# Mutational analysis of an antibody Fv designed against a SmpA/OmlA domain lipoprotein

The target is a lipoprotein SmpA/OmlA domain-containing protein from Methylococcales, and the sequence used may represent a single domain. The binder is an antibody Fv, with heavy (HC) and light (LC) chain residues numbered sequentially along each chain.

Target: MLGLSGCSGGEADIGDLKSSIGMSKEEVEARFGKPQSSILEASIDHPGGYWVYKVKSGASCKLRFDLPPRVIGADC

Starting Fv: VH: QVQLQQSGAELAKPGASVNLSCKASGYTFTNSFMHWVKQRPGQGLEWIGYIFPRKDYASYNQQFKDKATLTADKSSSTAYMQLSRLTYEDSSVYYCARILFNYDDDDDDETVWGTGTTVTVSS VL: DVLMTQIPLSLPVSLGDQASISCRSSQNLQDSDDPTFLEWYLQKPGQSPKLLIYKASNRASGVPDRFSGSGSGTDFTLKISRVEAEDLGVYYCFQLLKRPLTFGSGTKLEIK

Predicted complex (target, then binder):
């Protein structure tokens, strides 16, 4: 198992979140901690819903999930 | 015109299973979520779950996870719900519905419900 | 689960009256910059539900302009400016922000 250094409970930067493409929800939570909001609304652009993270700049980033849930984009 | 045609009424005994169908037309079946909703006689609406046919992926209300199984056949644009181990509490009208989360204009953006299928569980 | 509370449960009116139906959610239905995930449905007797309002305030196609939705956050209102006989039935609010998706208990609009 890789010894990953997770950013738990804190604010991530935009570059960190954009590097999450392909991660599962479990992997994202392990690396970045719990999201500020977890929205399970399904649409064509995020059929697996999305999570909101507040980044260091104070902006909110939306991590979009596919089905099965894997990150397909980060919109800030 | 978006239409959802549901299968006919079902009469079943306790312990049996039934399969309900919902044939879609007038939109791209694989681009929309198909929802299923229960309404007991004289009562309100309960969300059962949805299926996303492009990915053959279903998501369920926890209360129905051991009761309902959602599938889809992309070639016939038909969604299915199997209800298993029927009890008298399963007697209801069951609706399929195209419910939109995002109203973009690529398809006919129209939320539409089927006419419902009555399931009656009786000895 | 997001609890959707409707008031009143029964609303007797005369034709031509204004009607007002309230819906309150147990959680905020507006997430960051996204639209409000709140809908209104009418179920006429013997029929399936029909969408009236989406995103809290947008009328669905073919819905008369006497119907209007308003509100944000947790408090929402559906108004009918002049009730007609075809408006009778049960009105439901519906949230589609969080699973399980949930309906309000319903408001029966009926002629007194």
């Amino acid at each position: 198992m890789l010894g990953l250094s997770g950013c738990s409970g804190g604010e991530a930067d935009i570059g960190d979140l954009k590097s999450s493409i392909g991660m599962s929800k479990e992997e994202v939570e392990a690396r970045f901690g719990k999201p500020q909001s977890s929205i399970l609304e399904a649409s064509i652009d995020h059929p697996g819903g999305y999570w909101v993270y507040k980044v260091k700049s104070g902006a909110s980033c939306k991590l979009r999930f596919d089905l099965p849930p894997r990150v397909i984009g980060a919109d800030c | 015109q978006v239409q959802l045609q549901q299968s006919g009424a079902e009469l079943a005994k306790p312990g049996a299973s039934v399969n309900l169908s919902c044939k879609a037309s007038g939109y791209t079946f694989t681009n929309s979520f198909m929802h299923w909703v229960k309404q007991r006689p004289g009562q309100g609406l309960e969300w059962i779950g949805y299926i996303f046919p492009r990915k053959d992926y279903a998501s369920y209300n926890q209360q129905f996870k051991d009761k309902a199984t959602l599938t889809a056949d992309k070639s016939s644009s038909t969604a299915y719900m199997q209800l298993s181990r029927l009890t008298y509490e399963d007697s209801s009208v069951y609706y399929c519905a195209r419910i939109l989360f995002n109203y973009d204009d690529d398809d006919d953006d129209e939320t539409v419900w089927g006419t419902g299928t009555t399931v009656t569980v009786s000895s | 689960d997001v609890l959707m509370t409707q008031i009143p449960l029964s609303l007797p009116v005369s034709l031509g009256d204004q009607a007002s139906i309230s819906c309150r959610s147990s959680q905020n239905l507006q997430d960051s910059d996204d639209p409000t995930f709140l809908e209104w449905y009418l179920q006429k007797p013997g029929q399936s539900p029909k969408l009236l309002i989406y995103k809290a305030s947008n009328r669905a196609s073919g819905v008369p302009d006497r119907f209007s939705g308003s509100g944000s956050g947790t408090d929402f209102t559906l108004k009918i400016s002049r009730v007609e006989a075809e408006d009778l039935g049960v009105y439901y609010c519906f949230q589609l922000l969080k699973r399980p998706l949930t309906f309000g208990s319903g408001t029966k609009l009926e002629i007194k």

The site on the target comprises a strand and loop from Ser37 to Pro47, the strand residues Tyr50, Lys62 and Asp66, and a nonpolar loop formed by Leu67, Pro68 and Pro69. All structures and effects on binding are computed rather than measured. Each mutant is made from and compared with the template, the best design up to that point.

## 1. HC K55F

For HC K55F, the predicted outcome is a loss of affinity. In CDR-H2, Lys55 forms a salt bridge with target Asp66 and rests against target Leu67. The mutant cannot be placed reliably, but phenylalanine lacks the charge for that bridge, a plausible cause of the loss.

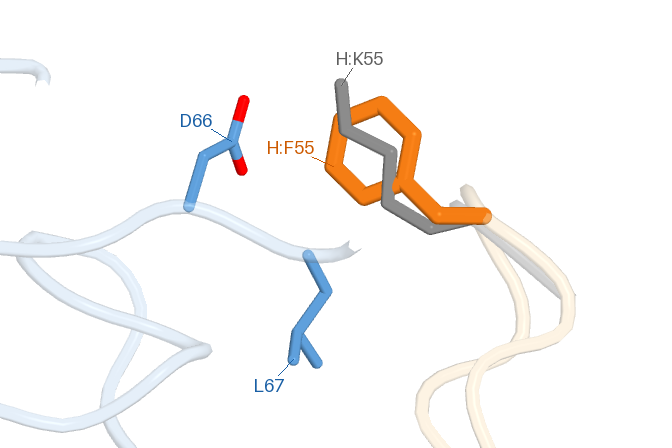
HC K55F is overlaid on the template pose near target Asp66 and Leu67, with the old side chain gray, the new one orange and target residues blue. Throughout, dashed lines are the polar contacts of just the one model drawn; the text goes by what most predictions agree on, which may be fewer bonds.

## 2. HC Y57K

HC Y57K is computed to destabilize binding. Tyr57 of CDR-H2 lies against target Leu67, Pro68 and Pro69. The new contacts are uncertain, but a flexible, charged lysine probably suits this nonpolar loop less well than an aromatic ring.

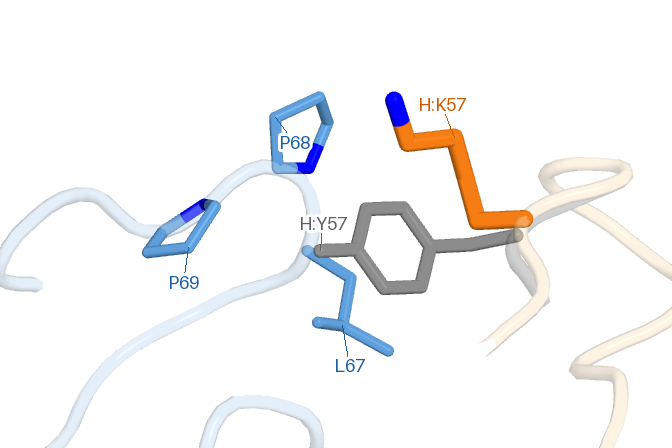
HC Y57K is overlaid on the template pose beside target Leu67, Pro68 and Pro69.

## 3. HC N102Q

Against the template, HC N102Q is predicted to be about as good a binder, and is not kept. Asn102 of CDR-H3 only grazes target Ser43, so a longer amide may disturb little, although its placement is unresolved.

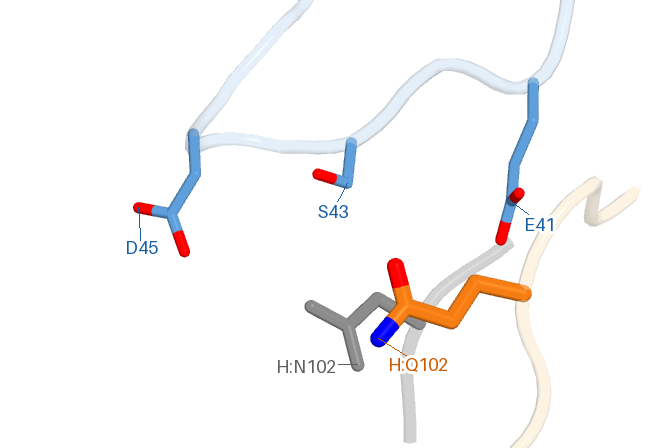
HC N102Q is shown with target Glu41, Ser43 and Asp45.

## 4. HC S32W and HC Y50L

Introduced together, HC S32W and Y50L impair predicted binding. Ser32 of CDR-H1 has no persistent target contact, and Tyr50 of CDR-H2 just reaches target Leu40. With no dependable mutant pose, the loss cannot be assigned to either mutation.

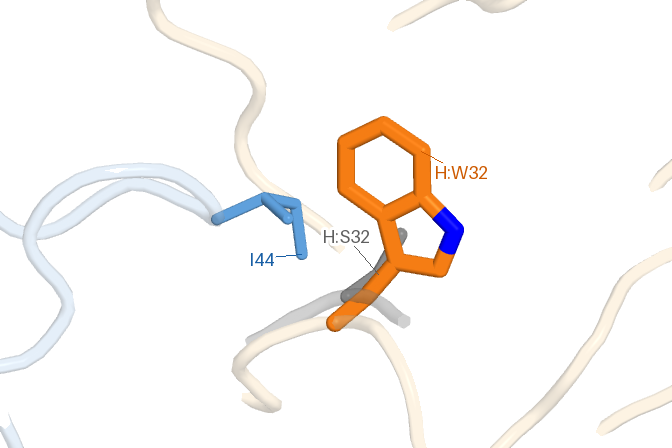
HC S32W is overlaid on the template pose near target Ile44.

## 5. LC F37Y and LC R99P

For LC F37Y with R99P, essentially no change in affinity is predicted. In CDR-L1, Tyr37 keeps the ring contact with target Glu41 and adds a hydrogen bond to it, while Pro99 of CDR-L3 meets target Leu40 as arginine does. HC Asn102 also gains a hydrogen bond to Glu41, but LC Leu97 loses its packing against target Ile39. These changes may cancel, and the template stands.

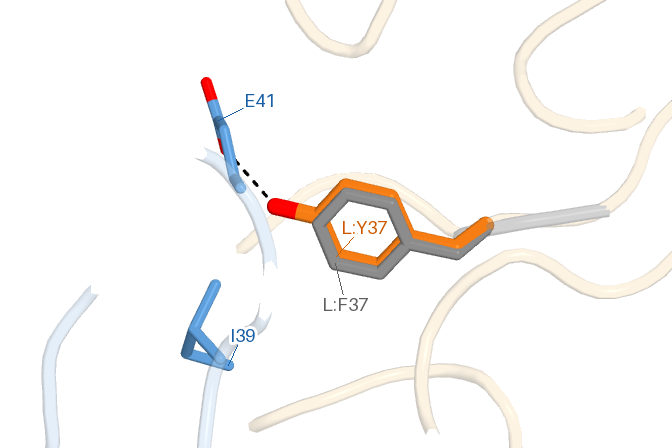
LC F37Y is shown near target Ile39 and Glu41, with the template overlaid on the mutant pose.

## 6. HC F101Y and LC F37K

HC F101Y with LC F37K is computed to be roughly neutral for binding, and neither is retained. In CDR-H3, Phe101 contacts target Glu41 and Ala42, whereas Tyr101 contacts only Glu41. LC Lys37 gives up the packing against Glu41, and HC Lys55 no longer rests on target Leu67. The contacts do not explain why these losses are tolerated.

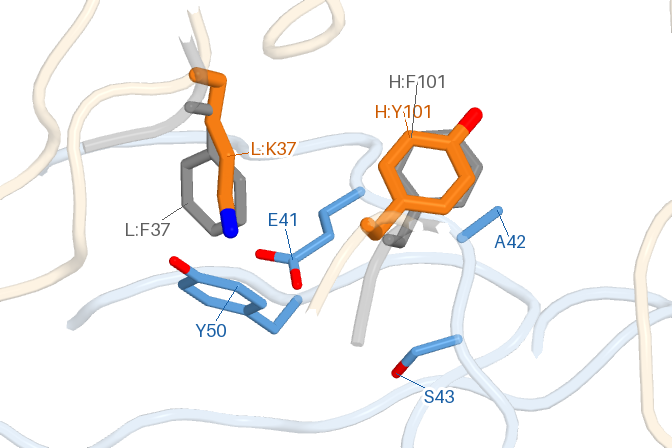
HC F101Y and LC F37K are shown with target Glu41, Ala42, Ser43 and Tyr50.

## 7. HC Y50V and HC K55R

The HC Y50V/K55R mutant is expected to bind more weakly than the template. Valine removes a ring near target Leu40, while arginine keeps the charge facing target Asp66 but changes its geometry. Either could be responsible, and the mutant pose is uncertain.

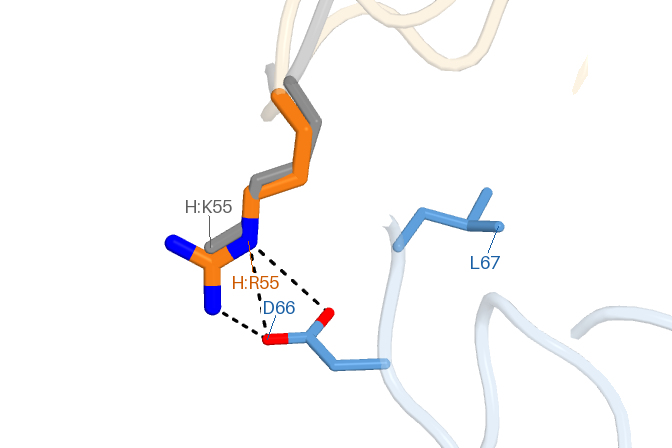
HC K55R is shown with target Asp66 and Leu67.

## 8. HC F101W

When introduced into the template, HC F101W improves predicted binding. Tryptophan keeps the contacts with target Glu41 and Ala42 and extends to Leu40, while HC Asn102 gains a hydrogen bond to Glu41. The larger indole probably covers this loop more fully than phenylalanine or tyrosine. This mutant becomes the template.

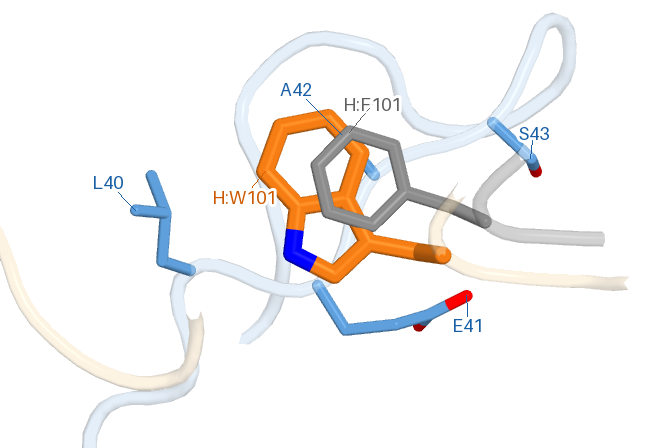
HC F101W is shown with target Leu40, Glu41, Ala42 and Ser43.

## 9. HC D108E

For HC D108E, predicted affinity is about unchanged. Neither acid at this CDR-H3 position engages the target consistently, and Asp108 stays.

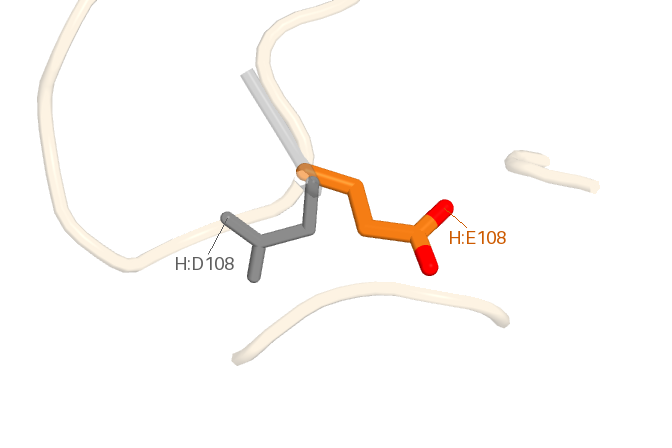
HC D108E is shown, with no target residue close enough to draw.

## 10. HC K55Y and HC Y57V

HC K55Y with Y57V is computed to be strongly destabilizing for binding. The pair removes both the charge bridging to target Asp66 and the ring lying against target Leu67 and Pro68. No reliable pose emerges, but the result agrees with the single mutations at these positions.

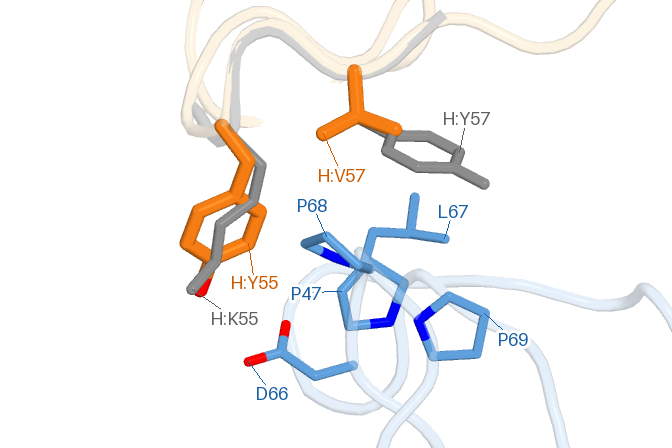
HC K55Y and Y57V are overlaid on the template pose near target Pro47 and Asp66 to Pro69.

## 11. LC D31N

LC D31N is predicted to bind about as well as the template, in which Asp31 of CDR-L1 only brushes target Ser37. Asn31 hydrogen-bonds to that serine and contacts target Ile39, but these additions bring no evident advantage, and the template is unchanged.

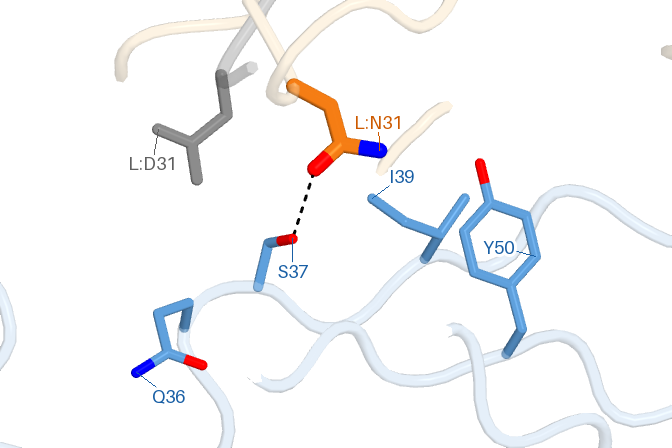
LC D31N is shown with target Gln36, Ser37, Ile39 and Tyr50.

## 12. HC W101F and LC L96P

Together, HC W101F and LC L96P impair modelled binding. HC Phe101 keeps target Glu41 but loses Leu40 and Ala42, and Pro96 in CDR-L3 loses the leucine's marginal contact with Leu40. Reversing the gain of mutant 8 probably contributes, while the proline's share is unknown.

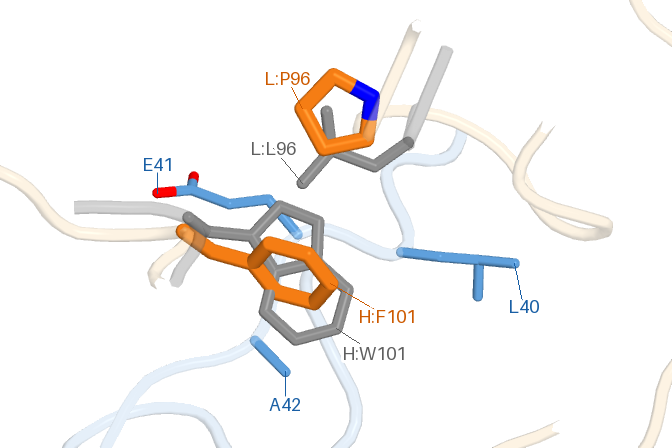
HC W101F and LC L96P are shown with target Leu40, Glu41 and Ala42.

## 13. HC Y50L and HC N102T

For HC Y50L with N102T, the prediction is a large loss of affinity. In the template, HC Tyr50 lightly contacts target Leu40 and Leu67, and HC Asn102 hydrogen-bonds to target Glu41. The mutant's contacts are unresolved. Every mutant replacing HC Tyr50 fares worse, suggesting that the ring matters, although none isolates it.

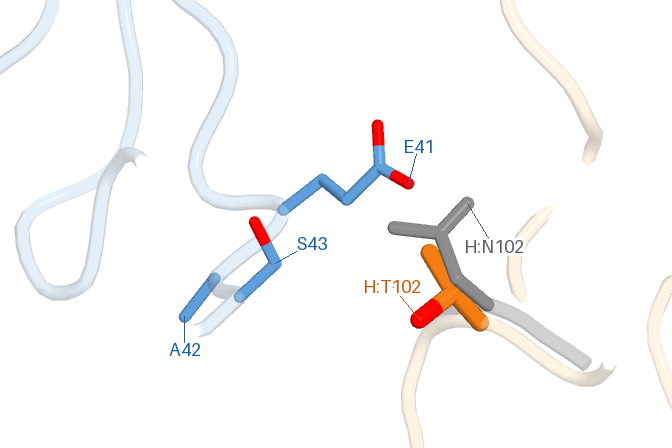
HC N102T is shown with target Glu41, Ala42 and Ser43.

## 14. LC R99D

LC R99D is computed to be about neutral for binding and is not adopted. Aspartate lies against target Leu40, as arginine and proline do, so this contact appears insensitive to charge.

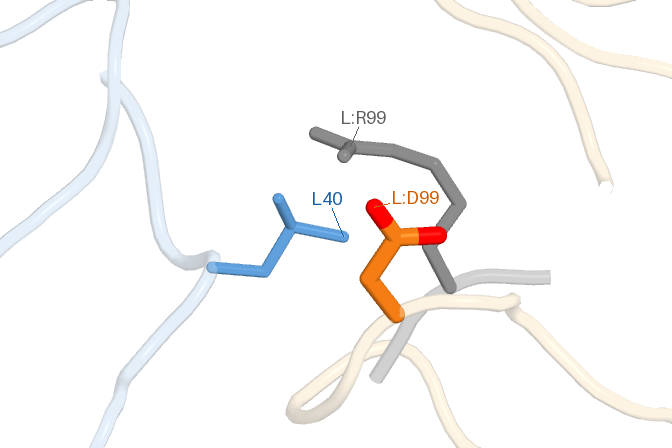
LC R99D is shown with target Leu40.

## 15. LC D31N and LC P35N

Relative to the template, the LC D31N/P35N mutant is predicted to be the stronger binder. LC residue 31 trades a glancing contact with target Ser37 for a hydrogen bond to target Glu41, while LC residue 35 has no stable target contact before or after. LC Ser32 gains backbone and side-chain hydrogen bonds to target Tyr50, replacing the bond from LC Asp34. HC Tyr50 settles against target Leu40, and HC Asn102 loses its bond to Glu41.

Because D31N alone is neutral, P35N appears necessary for the gain, perhaps because removing proline lets CDR-L1 rearrange. Both mutations enter the template.

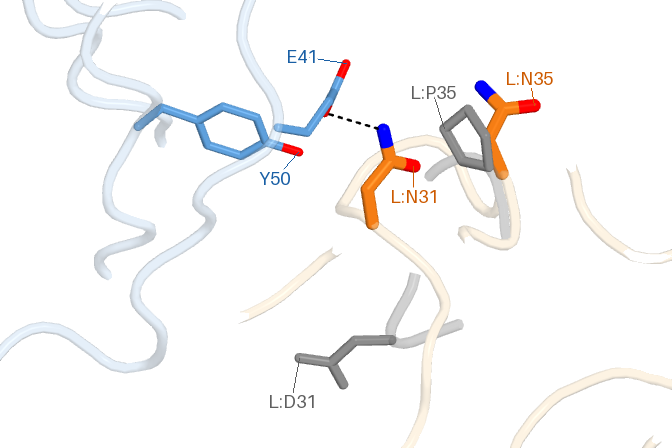
LC D31N and P35N are shown near target Glu41 and Tyr50, with the preceding template overlaid on the mutant pose.

## 16. HC N31D and HC F33W

Introducing HC N31D and F33W into CDR-H1 improves predicted binding. HC residue 31 only skims target Ile44 in either form. HC Phe33 contacts target Ala42, Pro47 and Leu67, whereas Trp33 contacts Ala42, Ser43 and Pro47 and hydrogen-bonds to the Pro47 backbone. Framework HC Trp47 also gains contact with target Leu40. The indole NH, a donor that phenylalanine lacks, may help, but neither mutation is tested alone. Both are carried forward.

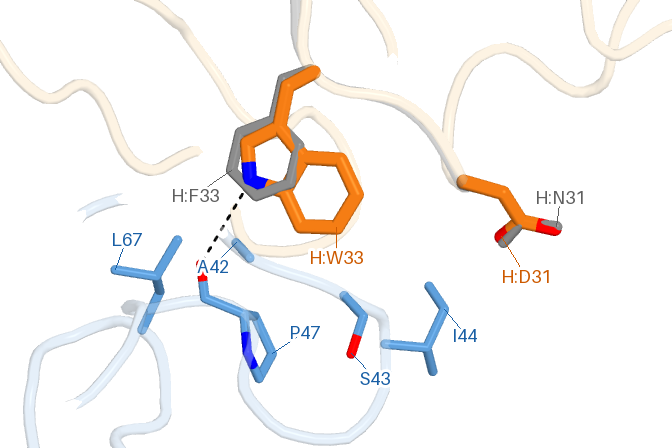
HC N31D and F33W are shown with target Ala42, Ser43, Ile44, Pro47 and Leu67.

## 17. HC N102K

For HC N102K, a large loss of affinity is predicted. HC Asn102 makes faint contact with target Ala42 and Ser43, and lysine with Ser43 alone, a difference too small to explain the result. Since glutamine is tolerated in an earlier template, the added charge or reach may be unfavorable.

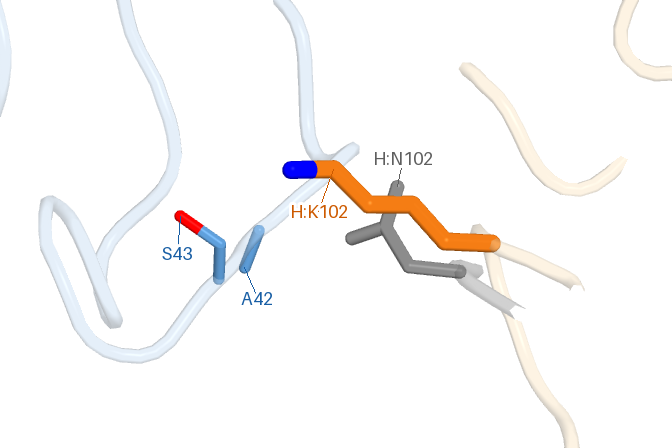
HC N102K is shown with target Ala42 and Ser43.

## Final design and interface preferences

The best design is mutant 16, carrying HC N31D, F33W and F101W with LC D31N and P35N. It is predicted to bind far better than the starting Fv, and its interface is modelled with moderate confidence.

Final Fv: VH: QVQLQQSGAELAKPGASVNLSCKASGYTFTDSWMHWVKQRPGQGLEWIGYIFPRKDYASYNQQFKDKATLTADKSSSTAYMQLSRLTYEDSSVYYCARILWNYDDDDDDETVWGTGTTVTVSS VL: DVLMTQIPLSLPVSLGDQASISCRSSQNLQNSDDNTFLEWYLQKPGQSPKLLIYKASNRASGVPDRFSGSGSGTDFTLKISRVEAEDLGVYYCFQLLKRPLTFGSGTKLEIK

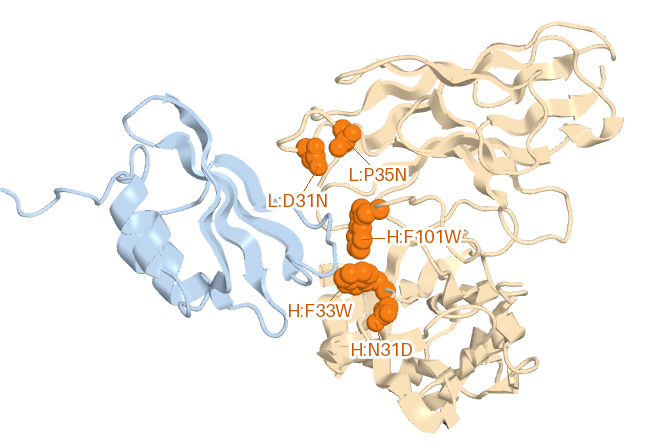
The final complex is shown with the target pale blue, the binder pale orange and side chains that differ from the start as orange spheres.

The predictions favor broad aromatic coverage of the target loop from Leu40 to Pro47, with tryptophan at HC 101 and, tested only alongside HC Asp31, at HC 33. HC Trp47 and Tyr50 add packing against target Leu40. HC Phe52 and Tyr57 cover the nonpolar surface around target Leu67, and HC Lys55 supplies a positive partner for target Asp66.

In the light chain, asparagines at 31 and 35 are favored together, with Asn31 and Ser32 hydrogen-bonding to target Glu41 and Tyr50, respectively. LC Leu97 lies against target Ile39 and forms backbone hydrogen bonds with target Leu40 and Glu41. LC 37 and 99 appear permissive, although LC Arg99 ends up near the like charge of target Lys25.

The predictions disfavor removing the charge at HC 55 or the ring at HC 57, shrinking HC Trp101, and placing lysine at HC 102, where a neutral amide is tolerated. On the evidence of paired mutations only, aliphatic replacements for HC Tyr50 are also best avoided.